Scientist: How does a nanobody grip exposed strands where hydrophobic side chains lie among threonines, with charges around the rim? That is the problem at this site on a Flavobacteriaceae methyltransferase family protein.

The target is: MTDFSKRSRQAEAMDDPGLGVQELDRVFKDLNRTNVLLAGQRITLSAVSKLLKPGYEVKYHIADMGCGDGDMLRRLAKHCRKRGIGVTLTGIDNSDAALEIARRKSKTYPEITFFKGDLLQLETFSCDILLCTLTLHHFPDDKISRILDNFSRSARQAIIIQELQRNRVAYYLFKLFSLIFIKTKIAKEDGLISIRSGFREKELEHFADQLSEWQHTIRWQWLFRYLWVIQAKAPRIYD

The starting nanobody is: DVQLQASGGGSVQAGGSLRLSCVASQNGVLKDYSGWYRQVPGSQRERVALILSRQIDYAGSVEGRFTISRDNAKNSIYLQMNNLKPEDSAVYYCRAWYRGDYWGQGTQVTVSS

The predicted pose of the binder on its target:
């Protein structure tokens, strides 16, 4: 009997550092296709787009924490090119294999740079908008608080988090979906683990209370996801 | 008002070395996100070496031959270029992100065979 009253701490297979580059690339293809079919990438892209103004006079620095193979950053790059928005894009991930794939797929995107980083060890840095998509659920609650504190000291304007809802219905619907649409065993199993590691709204509200100087919007998105937008109440100014 | 000044370019024989310097006009500008790009006429600028906080990323074509370093006291970054090849010939630009995106004017590196 699968228990949904608490977040699962079971590790995902795709986080194994011994996973080969080719196998991880197949897993990313499944995840990216799933996100397209379920509109997950569009949700984050839409939220970011609302914060961006056209023109190259002001360039935004946008960082993606847990960038995987760089798919979100490449979508942002295309979006900004189409709308005449100046950006510098940074991807951070702890997986050497993921970064190898990300760099290969992003060769035609000079606005994107990738760095290896462990979110639990990474020092603060300056960016305008910080993204964290389907990444926080990999961490236990006490580690999430530390990561969010680091994000709040790094991002100038906004932090945008998309996460899975921990929900029994979502779990079994994904199980059925995965039989039809997901090819790799790793993506099937890790998807179920991710939902069990996902969040309920009150849990996200508790984390938001730890960042009380920021404005928080937590909205349920159809297909059992949360979009959590954390905005500075006034533009932060460097001293 | 942030200005980046790159220097140290020149002509060198293949196998030689050069050291590029970039000095920022304000303290702290090079501390977070800074590094070097290069451009051959008619091509896009390409990444050479970048620092984000303490993390360093090198382009594959220069890894093992080039070394980026930072001296916060002198408000400078450096690029030590060893075992230079003719394909390293380009205009080299330093870059920093500090409340905006700043580029230096560039310094020419020419490697003859």
């Amino acid at each position: 009997m699968t228990d949904f009253s608490k977040r699962s701490r079971q590790a995902e297979a795709m986080d194994d550092p011994g996973l080969g580059v080719q196998e991880l690339d197949r897993v990313f293809k499944d995840l990216n296709r799933t996100n397209v079919l379920l509109a997950g990438q569009r949700i984050t892209l839409s939220a970011v787009s609302k914060l961006l103004k056209p023109g190259y006079e002001v360039k935004y620095h946008i960082a993606d924490m847990g960038c995987g193979d760089g798919d979100m950053l490449r979508r942002l790059a295309k979006h900004c090119r189409k709308r005449g928005i100046g950006v510098t894009l940074t991807g951070i991930d702890n997986s050497d294999a993921a970064l190898e794939i990300a760099r290969r797929k992003s060769k035609t995107y000079p606005e994107i740079t990738f760095f290896k980083g462990d979110l639990l060890q990474l020092e603060t840095f300056s960016c305008d908008i910080l993204l964290c998509t389907l990444t926080l659920h990999h961490f236990p609650d006490d580690k999430i608080s530390r990561i969010l504190d680091n994000f709040s000291r790094s991002a100038r304007q906004a932090i945008i988090i998309q996460e899975l809802q921990r929900n029994r219905v979502a779990y079994y619907l994904f199980k059925l979906f995965s039989l039809i649409f997901i090819k790799t065993k790793i993506a099937k199993e890790d998807g179920l683990i991710s939902i069990r590691s996902g969040f309920r709204e009150k849990e996200l509200e508790h984390f938001a209370d730890q960042l009380s100087e920021w404005q928080h919007t937590i909205r349920w998105q159809w297909l059992f996801r949360y979009l959590w937008v954390i905005q500075a109440k006034a533009p932060r100014i460097y001293d | 008002d942030v200005q980046l000044q790159a220097s140290g370019g020149g002509s060198v024989q293949a196998g030689g070395s050069l050291r590029l310097s970039c000095v920022a006009s304000q303290n702290g500008v090079l501390k977070d996100y800074s590094g070097w790009y290069r451009q051959v006429p008619g091509s896009q600028r390409e990444r050479v070496a970048l620092i984000l906080s303490r993390q360093i990323d090198y382009a594959g074509s220069v890894e093992g031959r080039f070394t980026i370093s930072r001296d916060n006291a002198k408000n400078s970054i450096y690029l030590q270029m060893n075992n230079l090849k003719p394909e390293d010939s380009a205009v080299y630009y330093c870059r920093a992100w500090y409340r905006g995106d700043y580029w230096g004017q560039g310094t020419q590196v020419t490697v003859s065979s």

Colleague: Every structure and outcome here is a computed prediction, not a laboratory measurement. Numbering runs sequentially along each chain, without an antibody scheme.

Scientist: Would you expect D32L/R54A/Q55E/D57L to help the binder engage?

Colleague: No, it should hinder engagement severely. The swaps remove salt bridges from binder R54 and D57 to target E123 and R103, and replace binder D32, which hydrogen-bonds to the target's S126 backbone. No reliable pose emerges, so I cannot apportion blame.

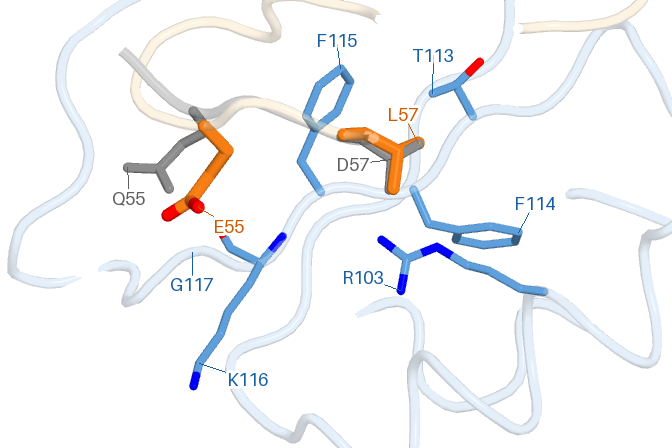
D57L and Q55E are laid onto the earlier pose near target R103 and F115, with old side chains gray, new ones orange and target residues blue. Only one of the repeated predictions is pictured each time, with dashes for its possible hydrogen bonds; the description keeps to bonds found in a majority of the models.

Scientist: Is Q55D alone expected to keep, gain or lose binding?

Colleague: It is likely to lose a great deal. Binder Q55, in CDR2, rests against target F115, and with aspartate the nanobody has no convincing placement. A negative charge probably pays heavily for shedding water beside that ring.

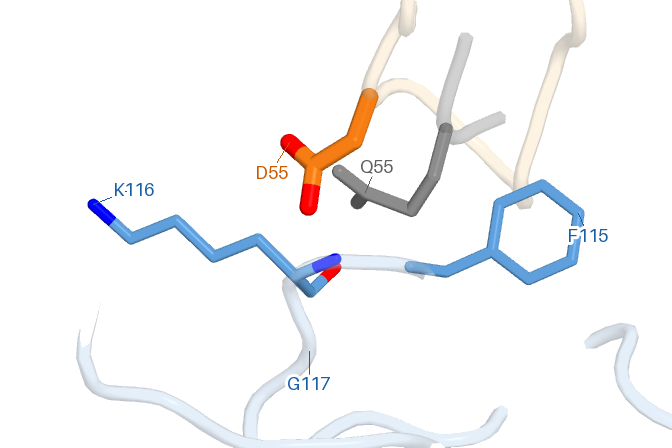
Q55D is shown with target F115, K116 and G117.

Scientist: Does R99T cost us anything?

Colleague: No, predicted binding holds. Binder R99, in CDR3, lies against target Y238 and hydrogen-bonds to its backbone, whereas threonine only grazes target R156 and Y238. Those arginine contacts seem dispensable, but without a gain we keep the starting design.

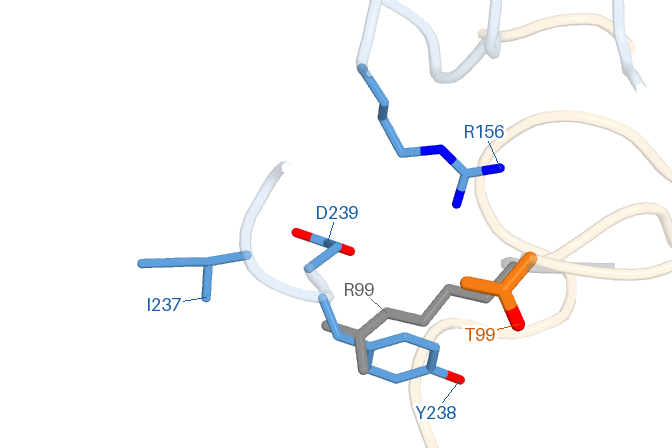
R99T is shown with target R156 and Y238.

Scientist: Would D32E/Y33E/S53F make the binder better?

Colleague: Probably not; it looks far worse, with no dependable pose. CDR1 loses the Y33 ring that meets target H61 and T88, and CDR2 loses the S53 hydroxyl beside target E123. Trading a ring for a charge may hurt, though lengthening binder D32 could too.

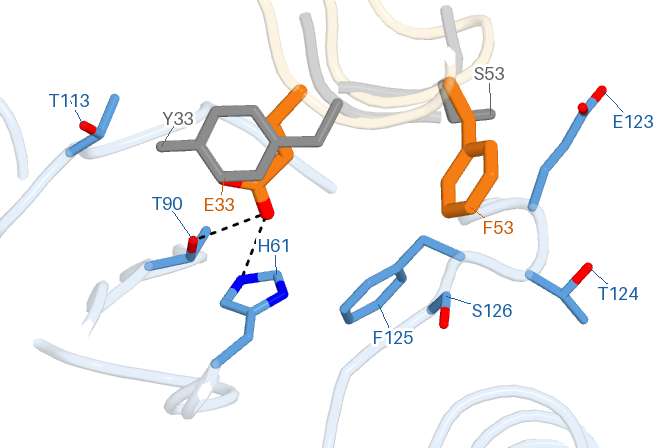
Y33E and S53F are shown with target H61, T90, E123 and F125.

Scientist: Which direction does affinity move with W97F?

Colleague: Upward, in the prediction. Binder W97, in CDR3, contacts target H61 and D128, while phenylalanine settles against K59, Y60, H61 and T88. The smaller ring apparently fits these strands better. Binder S53 also shifts its hydrogen bond from target E123 to the T124 backbone. This candidate becomes the best design so far.

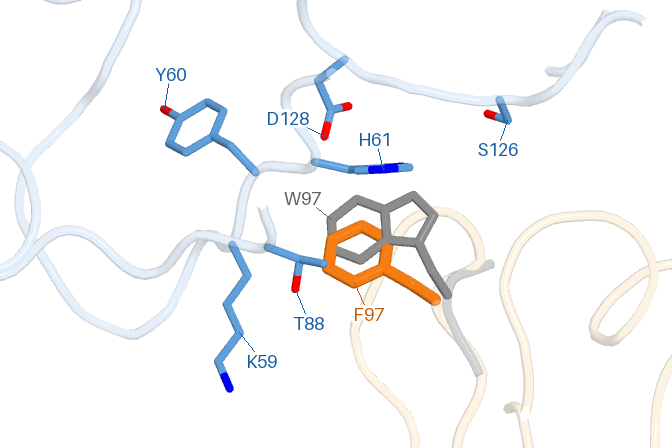
W97F is shown with target K59, Y60, H61, T88 and D128.

Scientist: True or false: adding R99L would outperform that design.

Colleague: False, they are predicted to tie. Binder R99 now sits near target R156, positive against positive, and leucine replaces that pairing with packing. However, binder R95 comes close to target K59, another pair of like charges, perhaps offsetting any benefit. We keep arginine.

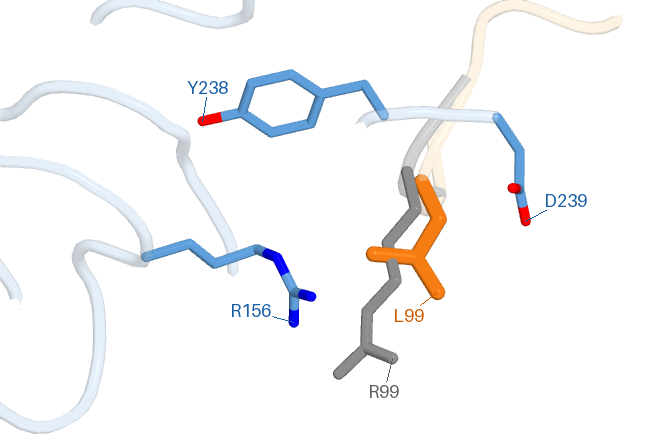
R99L is shown with target R156, Y238 and D239.

Scientist: Would you expect L50D/R54L/F97V/D101E to help engagement?

Colleague: No, it should hinder it badly. Binder L50 covers target T113 and F115, an unpromising place for aspartate. The binder also gives up its F97 ring and R54 salt bridge, and lengthens the acid paired with target K59. With no trustworthy pose, any of these could contribute.

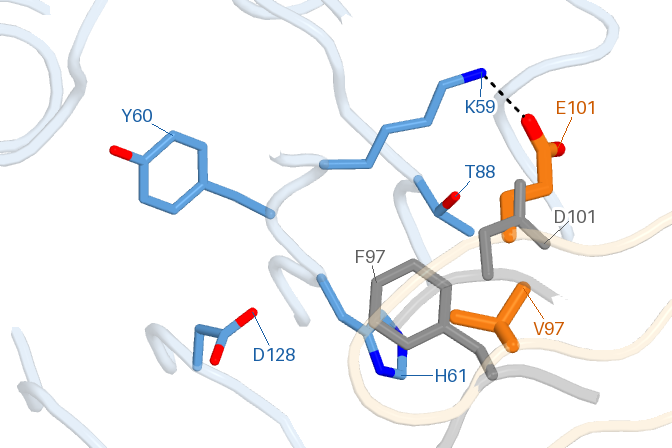
F97V and D101E are shown with target K59, Y60, H61 and T88.

Scientist: Should D32G/Y33R/L50V/I51T keep, gain or lose binding?

Colleague: It is likely to lose substantially. Glycine drops the hydrogen bond from binder D32 to target S126, and valine retains target F115 but no longer reaches T113. Binder position 51 only skims target F115 either way. The new arginine still meets target H61 and T88 and adds hydrogen bonds to T113 and the L89 backbone, so extra bonds do not guarantee improvement. Partly burying its charge, or loosening CDR1 with glycine, may outweigh them.

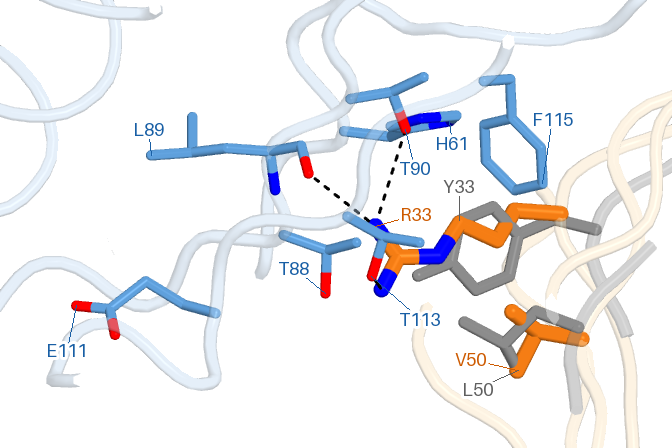
Y33R and L50V are shown with target H61, T88, L89, T113 and F115.

Scientist: Does D32L/D57W/F97H cost us anything?

Colleague: Yes, predicted binding falls sharply, and the placement becomes uncertain. The binder loses the aspartates that engage target S126 and R103, while position 97 becomes more polar. Hydrophobic bulk may be a poor substitute for those polar partnerships.

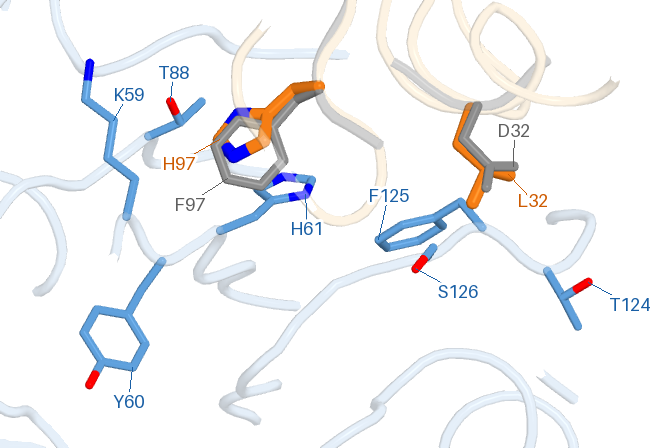
F97H and D32L are laid onto the earlier pose near target H61, T88, F125 and S126.

Scientist: Would Y33N/L50S/F97S/R99S make the binder better?

Colleague: Probably not; it looks much worse. Binder N33 hydrogen-bonds to target T90 in place of the tyrosine's packing. Binder S50 keeps only target F115, binder S97 keeps only target T88, and binder S99 has no lasting partner. The bond from binder R95 to target T88 also disappears. Small polar side chains seem to cover these strands too thinly.

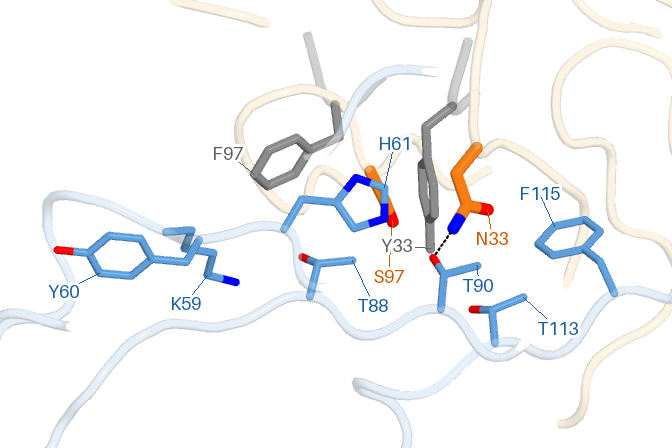
F97S and Y33N are shown with target K59, H61, T88 and T90.

Scientist: Which way does affinity move with Y33F/Q55L/G100R?

Colleague: Upward, as modelled. Without its hydroxyl, binder residue 33 moves from target H61 and T88 to T113 and F115. Binder L55 keeps glutamine's contacts with target F115 and L122 and adds I92, plausibly suiting that hydrophobic patch. Binder R100 merely brushes target E57 and V58, but binder Y98 now meets target Y238, and binder R99 pairs backbone to backbone with target K59. No swap earns sole credit, and all three enter the best design so far.

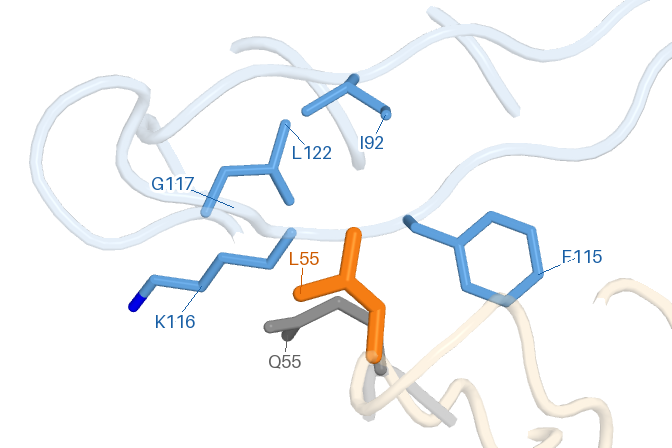
Q55L is shown with target I92, F115 and L122.

Scientist: True or false: F33L/L50V/L52I would outperform it.

Colleague: False, a tie is expected. Binder L33 keeps target F115 but loses T113, while binder V50 and I52 preserve the old contacts with target T113, F115 and F125. The patch seems to tolerate different shapes when they stay hydrophobic. These swaps are not carried forward.

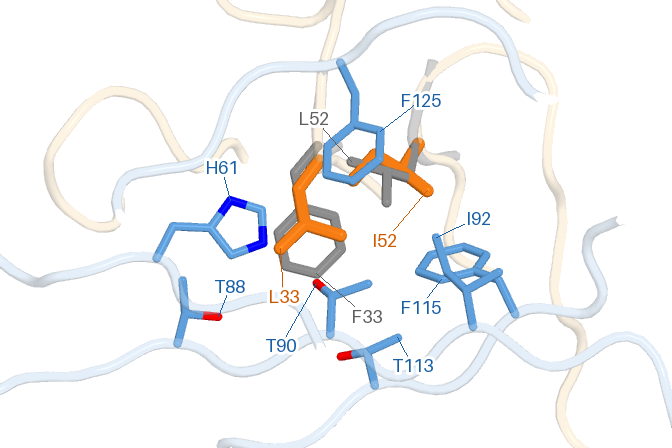
L52I and F33L are shown with target T113, F115 and F125.

Scientist: Would you expect F33L/L52P/Y98D/R100K to help?

Colleague: No, it should hinder engagement greatly, leaving no credible pose. F33L also appears in the tied candidate, so suspicion falls more on the others. Proline could distort CDR2 where binder L52 meets target F115 and F125, and aspartate removes the ring lying against target Y238.

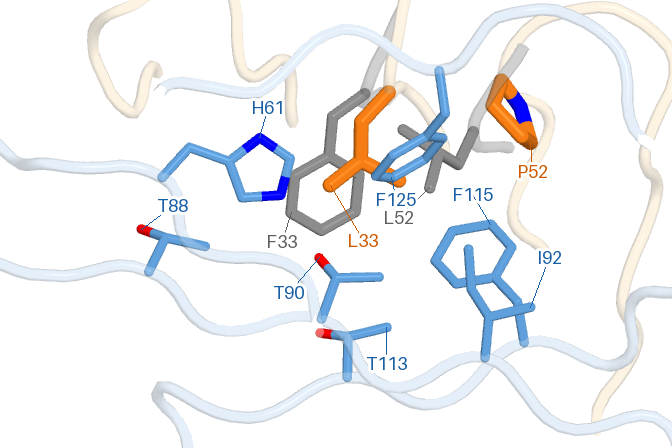
L52P and F33L are shown with target H61, T113, F115 and F125.

Scientist: Is L30N/I56T/Y98R/R99Q expected to keep, gain or lose binding?

Colleague: It is likely to gain, and the swaps are kept, though their own contacts do not explain why. Binder position 30 still has no steady partner, and position 56 still grazes target F115. Binder R98 and Q99 preserve the packing against target Y238, and Q99 keeps the backbone bond to target K59.

The benefit may be indirect. Binder K31 now hydrogen-bonds to target T124, rests on F125 and pairs with the S126 backbone, although binder D32 stops packing there. Binder framework residue R47 also no longer crowds the like charge of target R103.

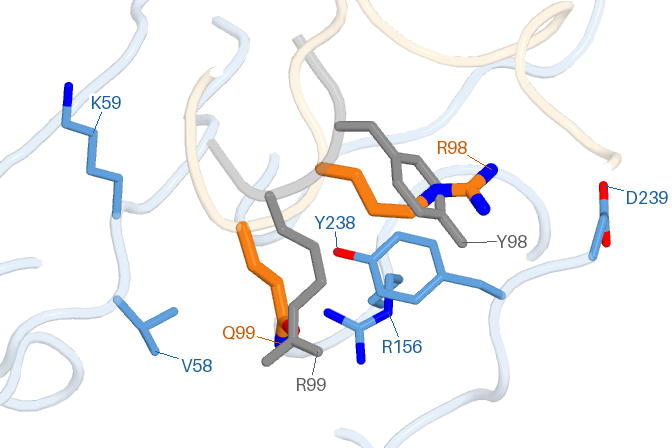
R99Q and Y98R are shown with target K59, R156 and Y238.

Scientist: Which design is best overall?

Colleague: The one carrying L30N/Y33F/Q55L/I56T/W97F/Y98R/R99Q/G100R, which has a confidently modelled interface and is predicted to bind far better than the start.

Its sequence is: DVQLQASGGGSVQAGGSLRLSCVASQNGVNKDFSGWYRQVPGSQRERVALILSRLTDYAGSVEGRFTISRDNAKNSIYLQMNNLKPEDSAVYYCRAFRQRDYWGQGTQVTVSS

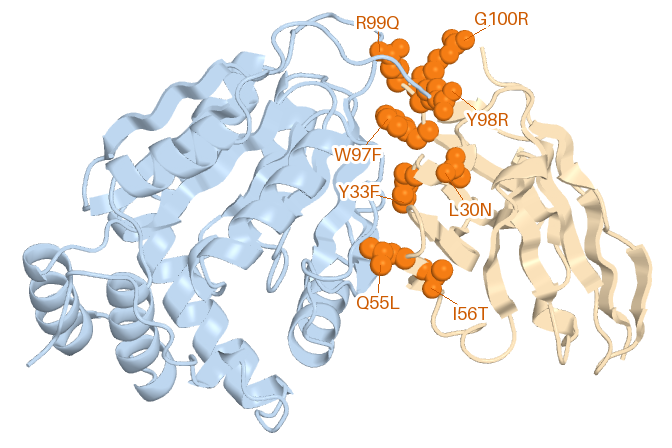
The final complex is shown with the target pale blue, the binder pale orange and side chains that differ from the start as orange spheres.

Scientist: So what does this target want from a binder?

Colleague: The predictions favor hydrophobic side chains at binder positions 33, 50, 52 and 55, gathered around target F115. They also favor phenylalanine over tryptophan at binder position 97, against target K59, Y60, H61 and T88, the only gain traced to a single swap.

Around that core, the favored design keeps salt bridges from binder R54, D57 and D101 to target E123, R103 and K59 respectively, though none is tested alone. Binder K31 and S53 hydrogen-bond to the target loop containing T124, while binder position 99 accepts varied side chains.

The predictions argue most directly against aspartate at binder position 55. Less certainly, since those swaps come in groups, they discourage charges elsewhere in the hydrophobic core, proline at binder position 52, and shrinking several core residues to small polar ones.